# Minibinder design against a Cytophagales PIN-family protein

The binder covers a mostly helical surface of the target, where aromatic and aliphatic side chains lie beside a row of acidic residues and an arginine. The target is a putative toxin-antitoxin system toxin component of the PIN family from Cytophagales, possibly one domain of that protein. All structures and binding outcomes here are computed predictions, not assay results.

Target sequence: MSKKPRIVIDPNLLASVLIGGRTRTHFYELLEVADQIDICYADELVAEVEALPRHSYFQQKGIDEAITHQFLTLFTSLSLKVFVTSKVKVGRDENDFYLLSLCRDARADYLLTGDPDLLILGGYGQTKILRFPEILELLPDILKTE

Starting 76-residue binder: MSKKLSNAEIIAAVKSIFEDYDNGKISEEEMLEKLKEVGKKNPRKIVRLMRKSGFPDTPKGFFKWFILVYVAKQLQ

In silico complex, binder last:
Amino acid sequence: MSKKPRIVIDPNLLASVLIGGRTRTHFYELLEVADQIDICYADELVAEVEALPRHSYFQQKGIDEAITHQFLTLFTSLSLKVFVTSKVKVGRDENDFYLLSLCRDARADYLLTGDPDLLILGGYGQTKILRFPEILELLPDILKTE
Amino acid sequence: MSKKLSNAEIIAAVKSIFEDYDNGKISEEEMLEKLKEVGKKNPRKIVRLMRKSGFPDTPKGFFKWFILVYVAKQLQ
């Protein structure tokens, strides 16, 4: 397999990257090999990140519209845009629907999330559902499978 | 980026380019062009080096590093 692994990142993890701490450290580690992976996104994911400044919790953490716009400009420039057309109704939250649809339409190998309701699935089609540290532990083996 | 540049010299060059941009001495386009020149022979190296030794773990430092990831990907 010569294609780069395709990875979808839950927007809640992207919010945590903007706040900082361990998730930002994990993002640094992942993007050190950005040339060897494809991160995939959809308009729905962009809309969720754009909405972060409207929530008082994220405002209190210093996430405003300028920071969010700057993040999305760089993130989308590095990533593959996917148009979501699959209809998936799994889980309890309608926001989870588009993430699994995105994974299907992107043919994602991995979905990174901290959501227990997604993690308990373990996988969806070809997509493995992992926490951020778990994919970092697997990266050496993942990148050797060309 | 000749074979003579040390890691310290690469770090200093990258920091100087961002400082020039922050101070209005160069445009964003000029900044990106200069960063591409520093990284063209080994784009991944500048990303890794600056992650460990270059920028504070603040939003401003994070975005400078993130710009380097963008530059490195454009070179590859």
């Amino acid at each position: 397999m010569s294609k780069k692994p395709r990875i979808v990142i839950d927007p809640n993890l992207l919010a945590s990257v903007l706040i900082g701490g361990r998730t930002r450290t994990h993002f640094y580690e992942l993007l050190e090999v950005a040339d060897q992976i494809d991160i995939c996104y959809a308009d729905e994911l962009v809309a969720e990140v754009e909405a972060l400044p409207r929530h008082s919790y994220f405002q209190q953490k210093g996430i405003d519209e300028a920071i969010t716009h700057q993040f999305l400009t760089l993130f989308t420039s590095l990533s593959l845009k996917v148009f979501v057309t699959s209809k998936v109704k799994v889980g309890r939250d309608e926001n989870d629907f588009y993430l699994l649809s995105l994974c299907r339409d992107a043919r994602a190998d991995y979905l990174l999330t901290g959501d227990p309701d997604l993690l308990i699935l373990g996988g969806y089609g070809q997509t493995k559902i992992l926490r951020f540290p778990e994919i970092l532990e697997l990266l050496p083996d993942i990148l050797k499978t060309e | 980026m000749s074979k003579k540049l040390s890691n310290a010299e690469i770090i200093a060059a990258v920091k100087s380019i961002f400082e020039d941009y922050d101070n209005g001495k160069i445009s964003e386009e000029e900044m990106l062009e200069k960063l591409k020149e520093v990284g063209k022979k080994n784009p991944r190296k500048i990303v890794r080096l600056m992650r460990k030794s270059g920028f504070p773990d603040t939003p401003k430092g994070f975005f400078k590093w993130f710009i380097l990831v963008y530059v490195a990907k454009q070179l590859q």

Initially, the binder's helix 4 lies across target Tyr28, Leu31, Phe71, Leu74 and Leu78, while helix 3 faces target Glu29, Glu32 and Asp35. Each step mutates the working design, the best binder so far, and is compared with it. Mutations always refer to the binder.

## 1. Lys73→Arg

Lys73→Arg leaves predicted binding about the same. In helix 4, lysine contacts target Leu78 and hydrogen-bonds to its backbone. Arginine also reaches target Ala34 and Asp35, but approaches the like-charged target Lys4, and binder Arg51 loses its salt bridge to target Glu29. Gains and costs may cancel, and lysine stays.

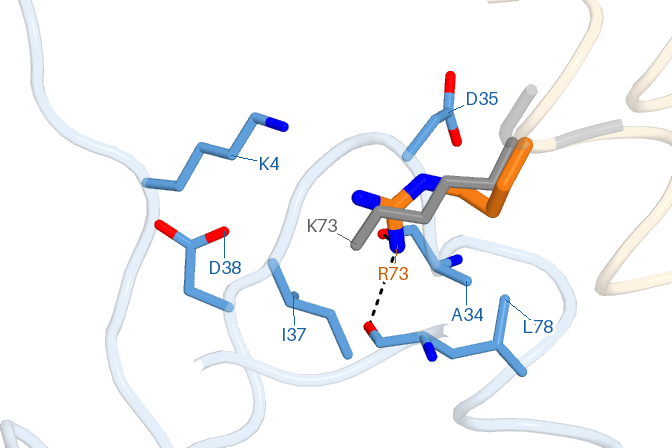
Lys73→Arg near target Lys4, Ala34, Asp35 and Leu78, with the old side chain gray, the new one orange and target residues blue. The close-ups each come from a single predicted structure, whose polar contacts are dashed; a bond that most other predictions lack is treated as absent in the text.

## 2. Arg51→Phe

Arg51→Phe is predicted to weaken binding sharply. This helix 3 arginine lies against target Tyr28 and forms salt bridges with target Glu29 and Glu32. Phenylalanine keeps only the tyrosine contact, probably leaving the acidic patch short of a charged partner. Arginine is retained.

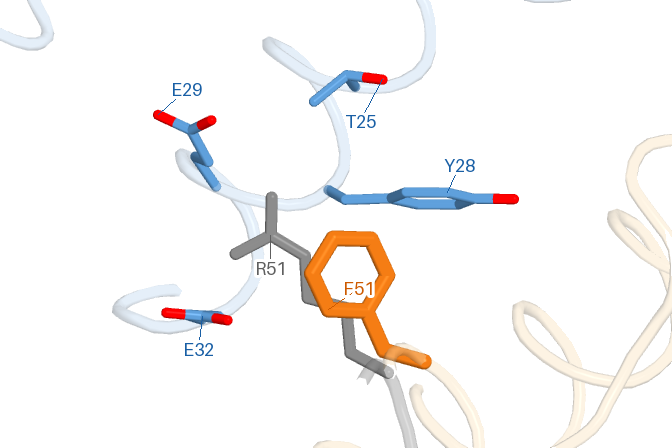
Arg51→Phe beside target Tyr28, Glu29 and Glu32.

## 3. Thr58→Gly

With Thr58→Gly, predicted binding is much weaker. Either loop residue only grazes target Arg24. Binder Arg51 loses its bridge to target Glu29, but that was tolerated in step 1, so the contacts explain little. Glycine may loosen the loop leading into helix 4, and threonine stays.

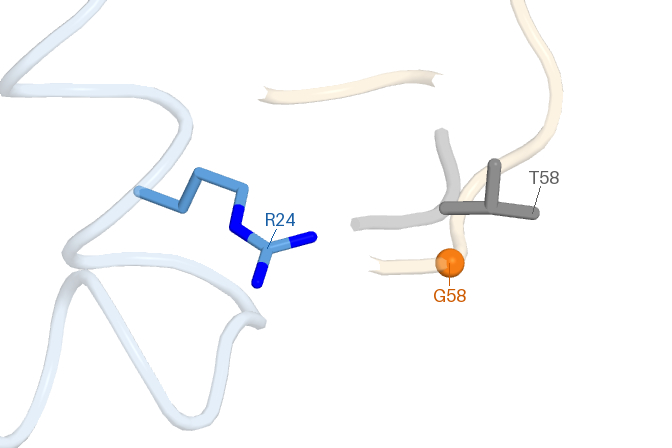
Thr58→Gly next to target Arg24.

## 4. Pro56→Phe

Pro56→Phe is expected to hurt badly. The loop proline has no stable target contact, and phenylalanine merely brushes target Tyr28. Meanwhile, binder Asp57 loses its salt bridge to target Arg24, suggesting that proline's rigidity helps position the loop. The mutation is dropped.

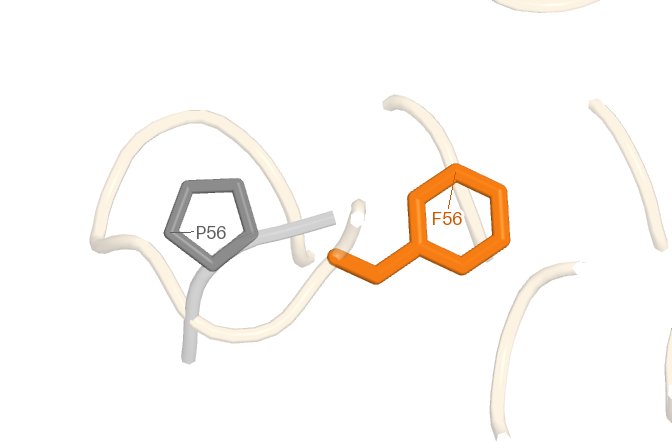
Pro56→Phe with the old binder overlaid on the new pose and no target residue near enough to draw.

## 5. Asp57→Glu + Gln76→Leu

Asp57→Glu + Gln76→Leu is expected to reduce affinity. The longer acid at loop position 57 gives up the salt bridge to target Arg24 and only skims target Tyr28. At the C-terminus, leucine still touches target Asp35 but offers it no polar group. Either could be responsible, and neither is kept.

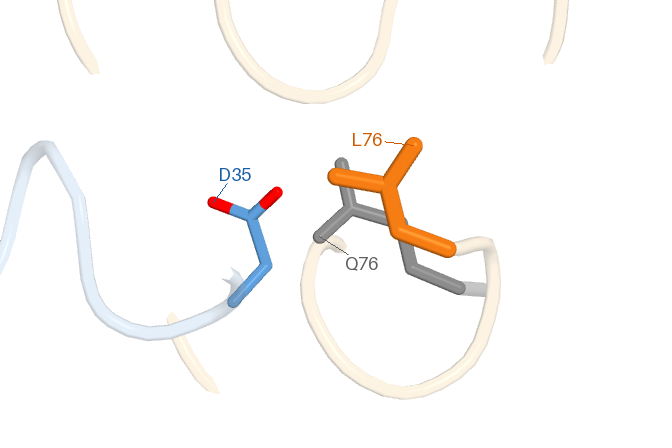
Gln76→Leu beside target Asp35.

## 6. Phe63→Tyr + Phe66→Leu

Phe63→Tyr + Phe66→Leu is predicted to strengthen binding. In helix 4, position 63 keeps target Gln70 and trades target Ile67 and Phe71 for Leu74. Position 66 keeps target Phe71 and Leu74 but leaves Phe27, Leu31, Phe75 and Leu78.

Shrinking contacts do not explain a gain, though leucine may let the helix seat more comfortably. The pair enters the working design with shared credit.

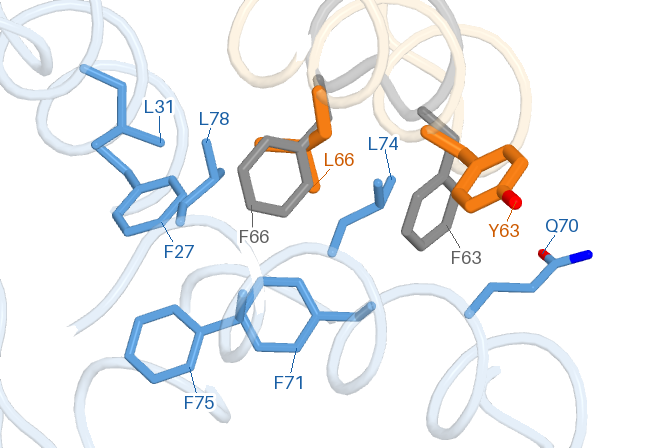
Phe63→Tyr and Phe66→Leu among target Phe27, Leu31, Gln70, Phe71, Leu74 and Leu78.

## 7. Asp57→Leu + Leu66→Tyr

Asp57→Leu + Leu66→Tyr is predicted to destabilize the complex severely, and the variant cannot be placed reliably on the target. Beforehand, binder Asp57 only grazes target Tyr28, while binder Leu66 rests on target Phe71 and Leu74. A bulky ring with a hydroxyl may fit this nonpolar site poorly, but the loop mutation could also contribute. Both are discarded.

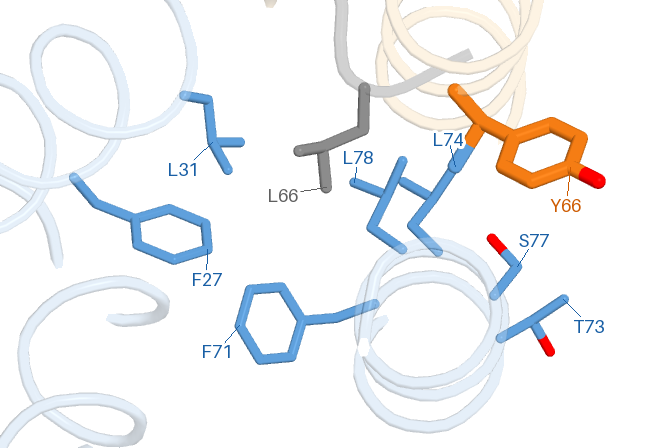
Leu66→Tyr amid target Phe27, Leu31, Phe71, Leu74 and Leu78.

## 8. Phe62→Met

Phe62→Met is expected to enhance affinity. This helix 4 position sits among target Val17, Arg24, Phe27, Tyr28 and Phe71. Methionine preserves those contacts and adds target Leu18, perhaps because a flexible chain follows the pocket better than a rigid ring. Binder Pro59 also gains contact with target Ile67. Methionine joins the working design.

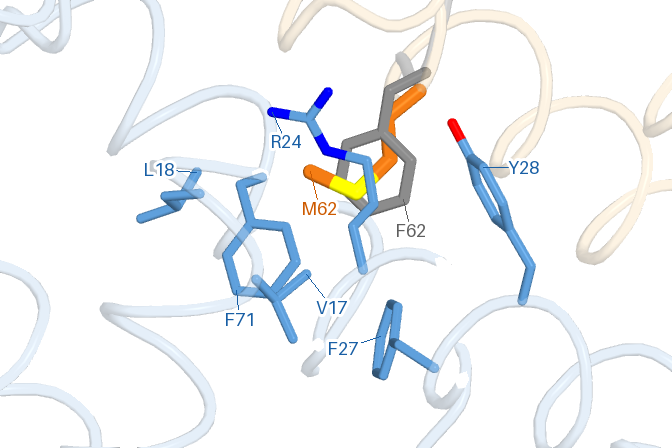
Phe62→Met surrounded by target Val17, Leu18, Arg24, Phe27, Tyr28 and Phe71.

## 9. Pro59→Ile + Trp65→Phe

Predicted binding is stronger with Pro59→Ile + Trp65→Phe. Early in helix 4, isoleucine keeps proline's contact with target Ile67 and reaches target Leu18, which binder Met62 releases along with target Val17. Phenylalanine stays on target Tyr28 and Leu31 but drops tryptophan's contact with Glu32. Binder Tyr63 gains a hydrogen bond to the backbone of target Ile67.

The nonpolar surfaces may now match better, although the mutations' separate effects are unknown. Both are carried forward.

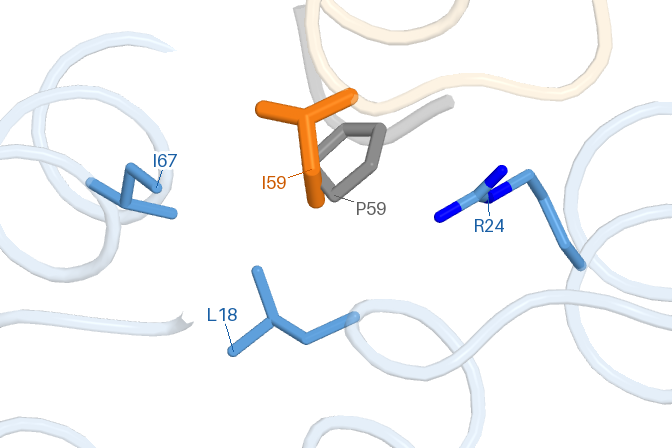
Pro59→Ile near target Leu18, Arg24 and Ile67.

## 10. Pro56→Phe

On the updated working design, Pro56→Phe is expected to hurt. Unlike proline, phenylalanine contacts target Tyr28 and hydrogen-bonds to it through its backbone. However, the salt bridge from binder Asp57 to target Arg24, present in this working design, breaks again. Loop shape seems to outweigh the added contact, and proline stays.

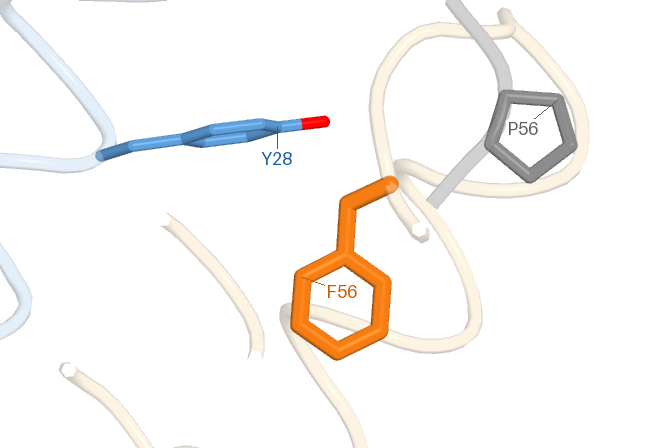
Pro56→Phe beside target Tyr28, with the old binder overlaid on the new pose.

## 11. Val69→Ala

Val69→Ala is predicted to weaken binding. The helix 4 valine spans target Leu31 and Leu78, whereas alanine reaches only Leu31. New hydrogen bonds from binder Asp57 to target Gly21 and Arg24 apparently cannot make up for the smaller nonpolar side chain. Valine remains.

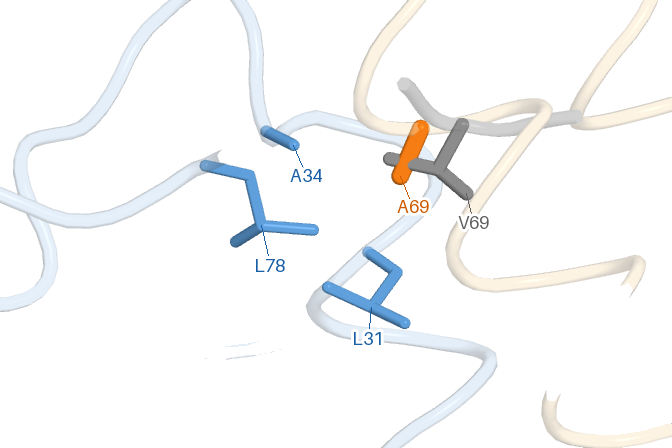
Val69→Ala near target Leu31, Ala34 and Leu78.

## 12. Val47→Ile + Pro56→Phe

For Val47→Ile + Pro56→Phe, predicted binding is weaker. In helix 3, isoleucine makes less contact with target Glu32 than valine does. Phe56 again meets target Tyr28 while the bridge from binder Asp57 to target Arg24 disappears. The resemblance to step 10 points to the loop mutation, and the pair is dropped.

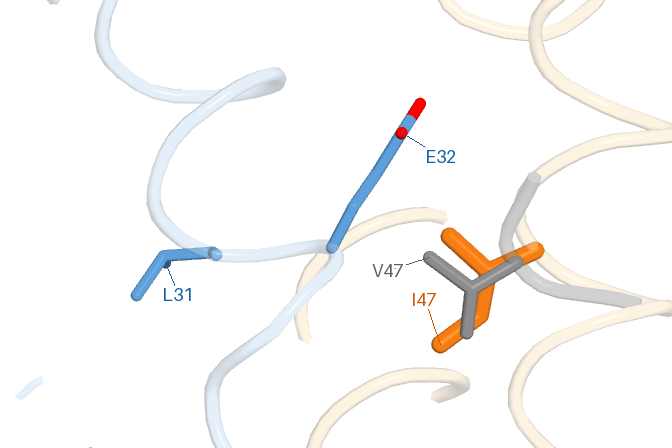
Val47→Ile next to target Leu31 and Glu32.

## 13. Leu5→Met + Gln76→Asn

Leu5→Met + Gln76→Asn has no clear effect on predicted affinity. Loop position 5 makes no lasting target contact either way. Asparagine keeps glutamine's contact with target Asp35 and adds a hydrogen bond, which may be worth little at a mobile chain end. The working design is unchanged.

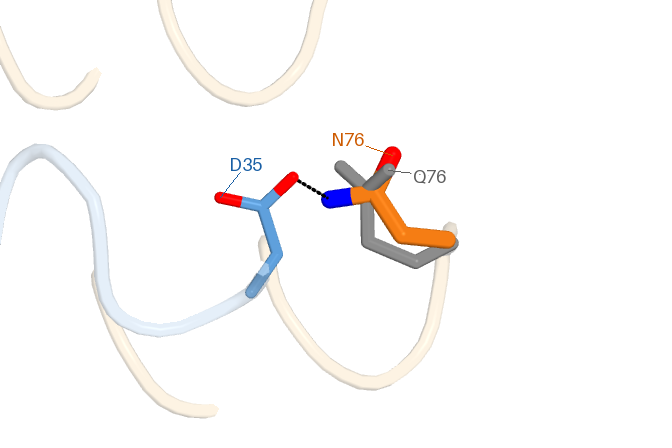
Gln76→Asn beside target Asp35.

## 14. Phe65→Ala

Phe65→Ala is predicted to destabilize the complex. The helix 4 ring covers target Tyr28 and Leu31, but alanine touches only Tyr28. Binder Ile59 and Met62 also lose contact with target Leu18 and Tyr28, respectively. The ring probably fills space that a methyl group cannot, and it is retained.

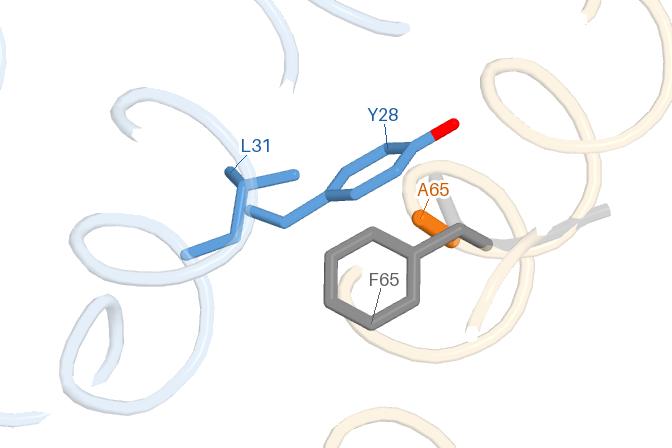
Phe65→Ala facing target Tyr28 and Leu31.

## 15. Met50→Ser + Val69→Ala

Met50→Ser + Val69→Ala is expected to reduce affinity. Position 50, in helix 3, has no persistent target contact before or after. Alanine again loses target Leu78 and could account for the decline, as in step 11, leaving serine's effect unknown. Neither is adopted.

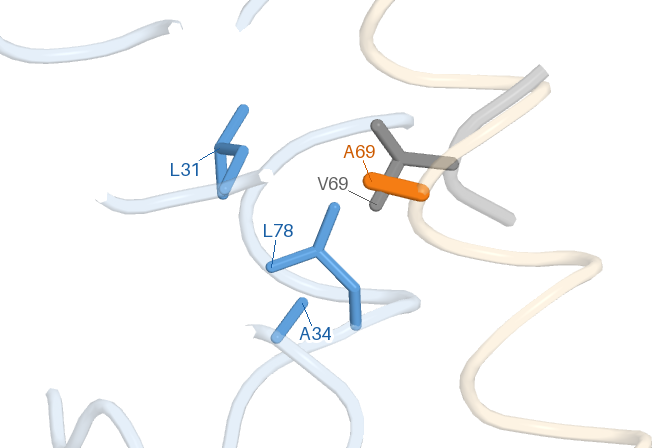
Val69→Ala with target Leu31, Ala34 and Leu78.

## 16. Thr58→Trp + Tyr63→Val

Predicted binding is far weaker with Thr58→Trp + Tyr63→Val, and no dependable binding arrangement emerges. Threonine only grazes target Arg24, while tyrosine lies on target Gln70, Phe71 and Leu74 and hydrogen-bonds to the backbone of target Ile67. Valine lacks that reach and hydroxyl, and tryptophan may distort the loop. The causes cannot be separated, and both mutations are discarded.

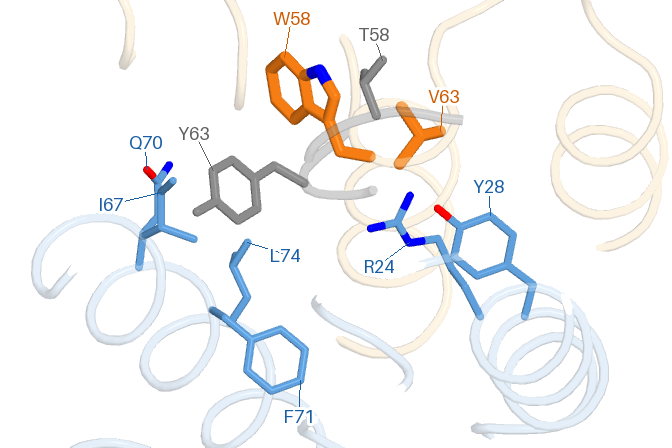
Thr58→Trp and Tyr63→Val, with the variant overlaid on the earlier design's pose, near target Arg24, Tyr28, Ile67, Gln70, Phe71 and Leu74.

## 17. Met31→Lys + Val47→Ile

Met31→Lys + Val47→Ile leaves predicted binding essentially unchanged. Binder position 31, in helix 2, does not engage the target either way, and isoleucine rests on target Glu32 as valine does. This supports Pro56→Phe as the liability in step 12. The working design stays as it is.

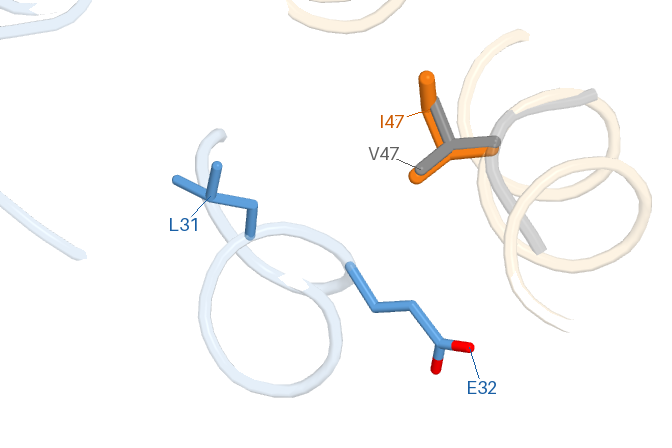
Val47→Ile alongside target Leu31 and Glu32.

## 18. Val69→Ala + Gln76→Asn

Val69→Ala + Gln76→Asn is expected to hurt. Asparagine again hydrogen-bonds to target Asp35. Alanine this time touches both target Leu31 and Leu78, although binder Ile59 loses target Leu18. The recurring cost of alanine may therefore reflect how fully the site is filled, more than any particular contact. The pair is not kept.

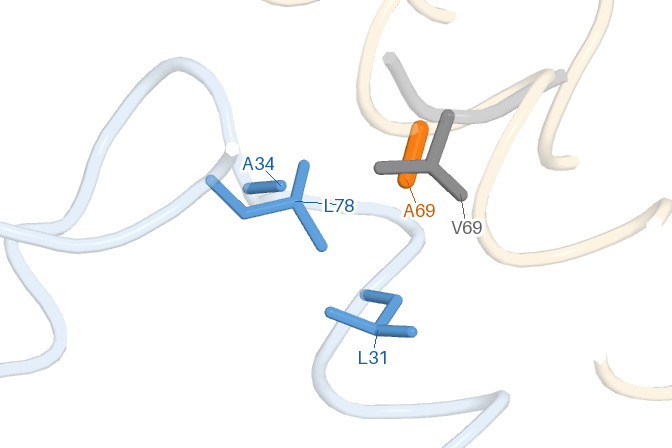
Val69→Ala close to target Leu31, Ala34 and Leu78.

## 19. Ile67→Thr + Val69→Ala

Ile67→Thr + Val69→Ala is predicted to weaken binding. In helix 4, binder Ile67 rests against target Leu74, which the smaller, polar threonine hardly reaches. Alanine still touches target Leu31 and Leu78. Both mutations remove nonpolar bulk, but alanine is already unfavorable alone, so threonine's share is uncertain. Neither is carried forward.

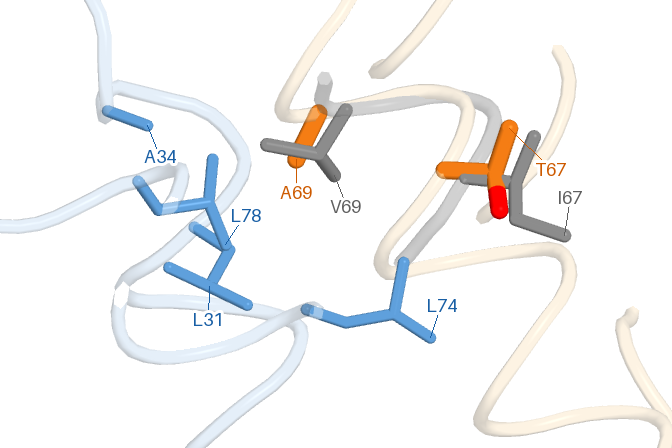
Ile67→Thr and Val69→Ala facing target Leu31, Ala34, Leu74 and Leu78.

## The final design

The best design overall is the one from step 9, carrying Pro59→Ile + Phe62→Met + Phe63→Tyr + Trp65→Phe + Phe66→Leu, all in helix 4. Its predicted binding is much stronger than the starting binder's, and its interface is modelled with confidence.

Final sequence: MSKKLSNAEIIAAVKSIFEDYDNGKISEEEMLEKLKEVGKKNPRKIVRLMRKSGFPDTIKGMYKFLILVYVAKQLQ

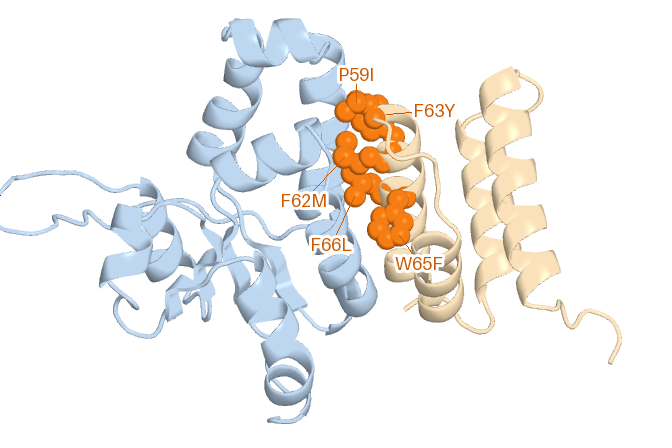
The final complex, with the target pale blue, the binder pale orange and side chains that differ from the start shown as orange spheres.

## What this target wants from a binder

The predictions favor a helix whose nonpolar side chains fit the surface without simply being as large as possible. Binder Ile59 covers target Leu18 and Ile67, flexible Met62 sits among target Arg24, Tyr28 and Phe71, and Leu66 meets target Phe71 and Leu74. Binder Tyr63 adds a ring and a hydrogen bond to the target backbone. Of these substitutions, only Met62 is tested alone. Target Leu31 and its neighbors favor enough bulk at binder positions 65 and 69, where phenylalanine and valine outperform alanine.

At the acidic edge, the predictions favor binder Arg51 against target Glu32, with binder Arg44 pairing with target Asp35. They also favor keeping the binder's Pro56, Asp57 and Thr58 loop beside target Arg24.

The changes predicted to be worth avoiding are phenylalanine at binder position 51 or 56, glycine at 58, and alanine at 65 or 69. Extra hydrogen bonds at binder positions 73 and 76 bring no clear predicted gain.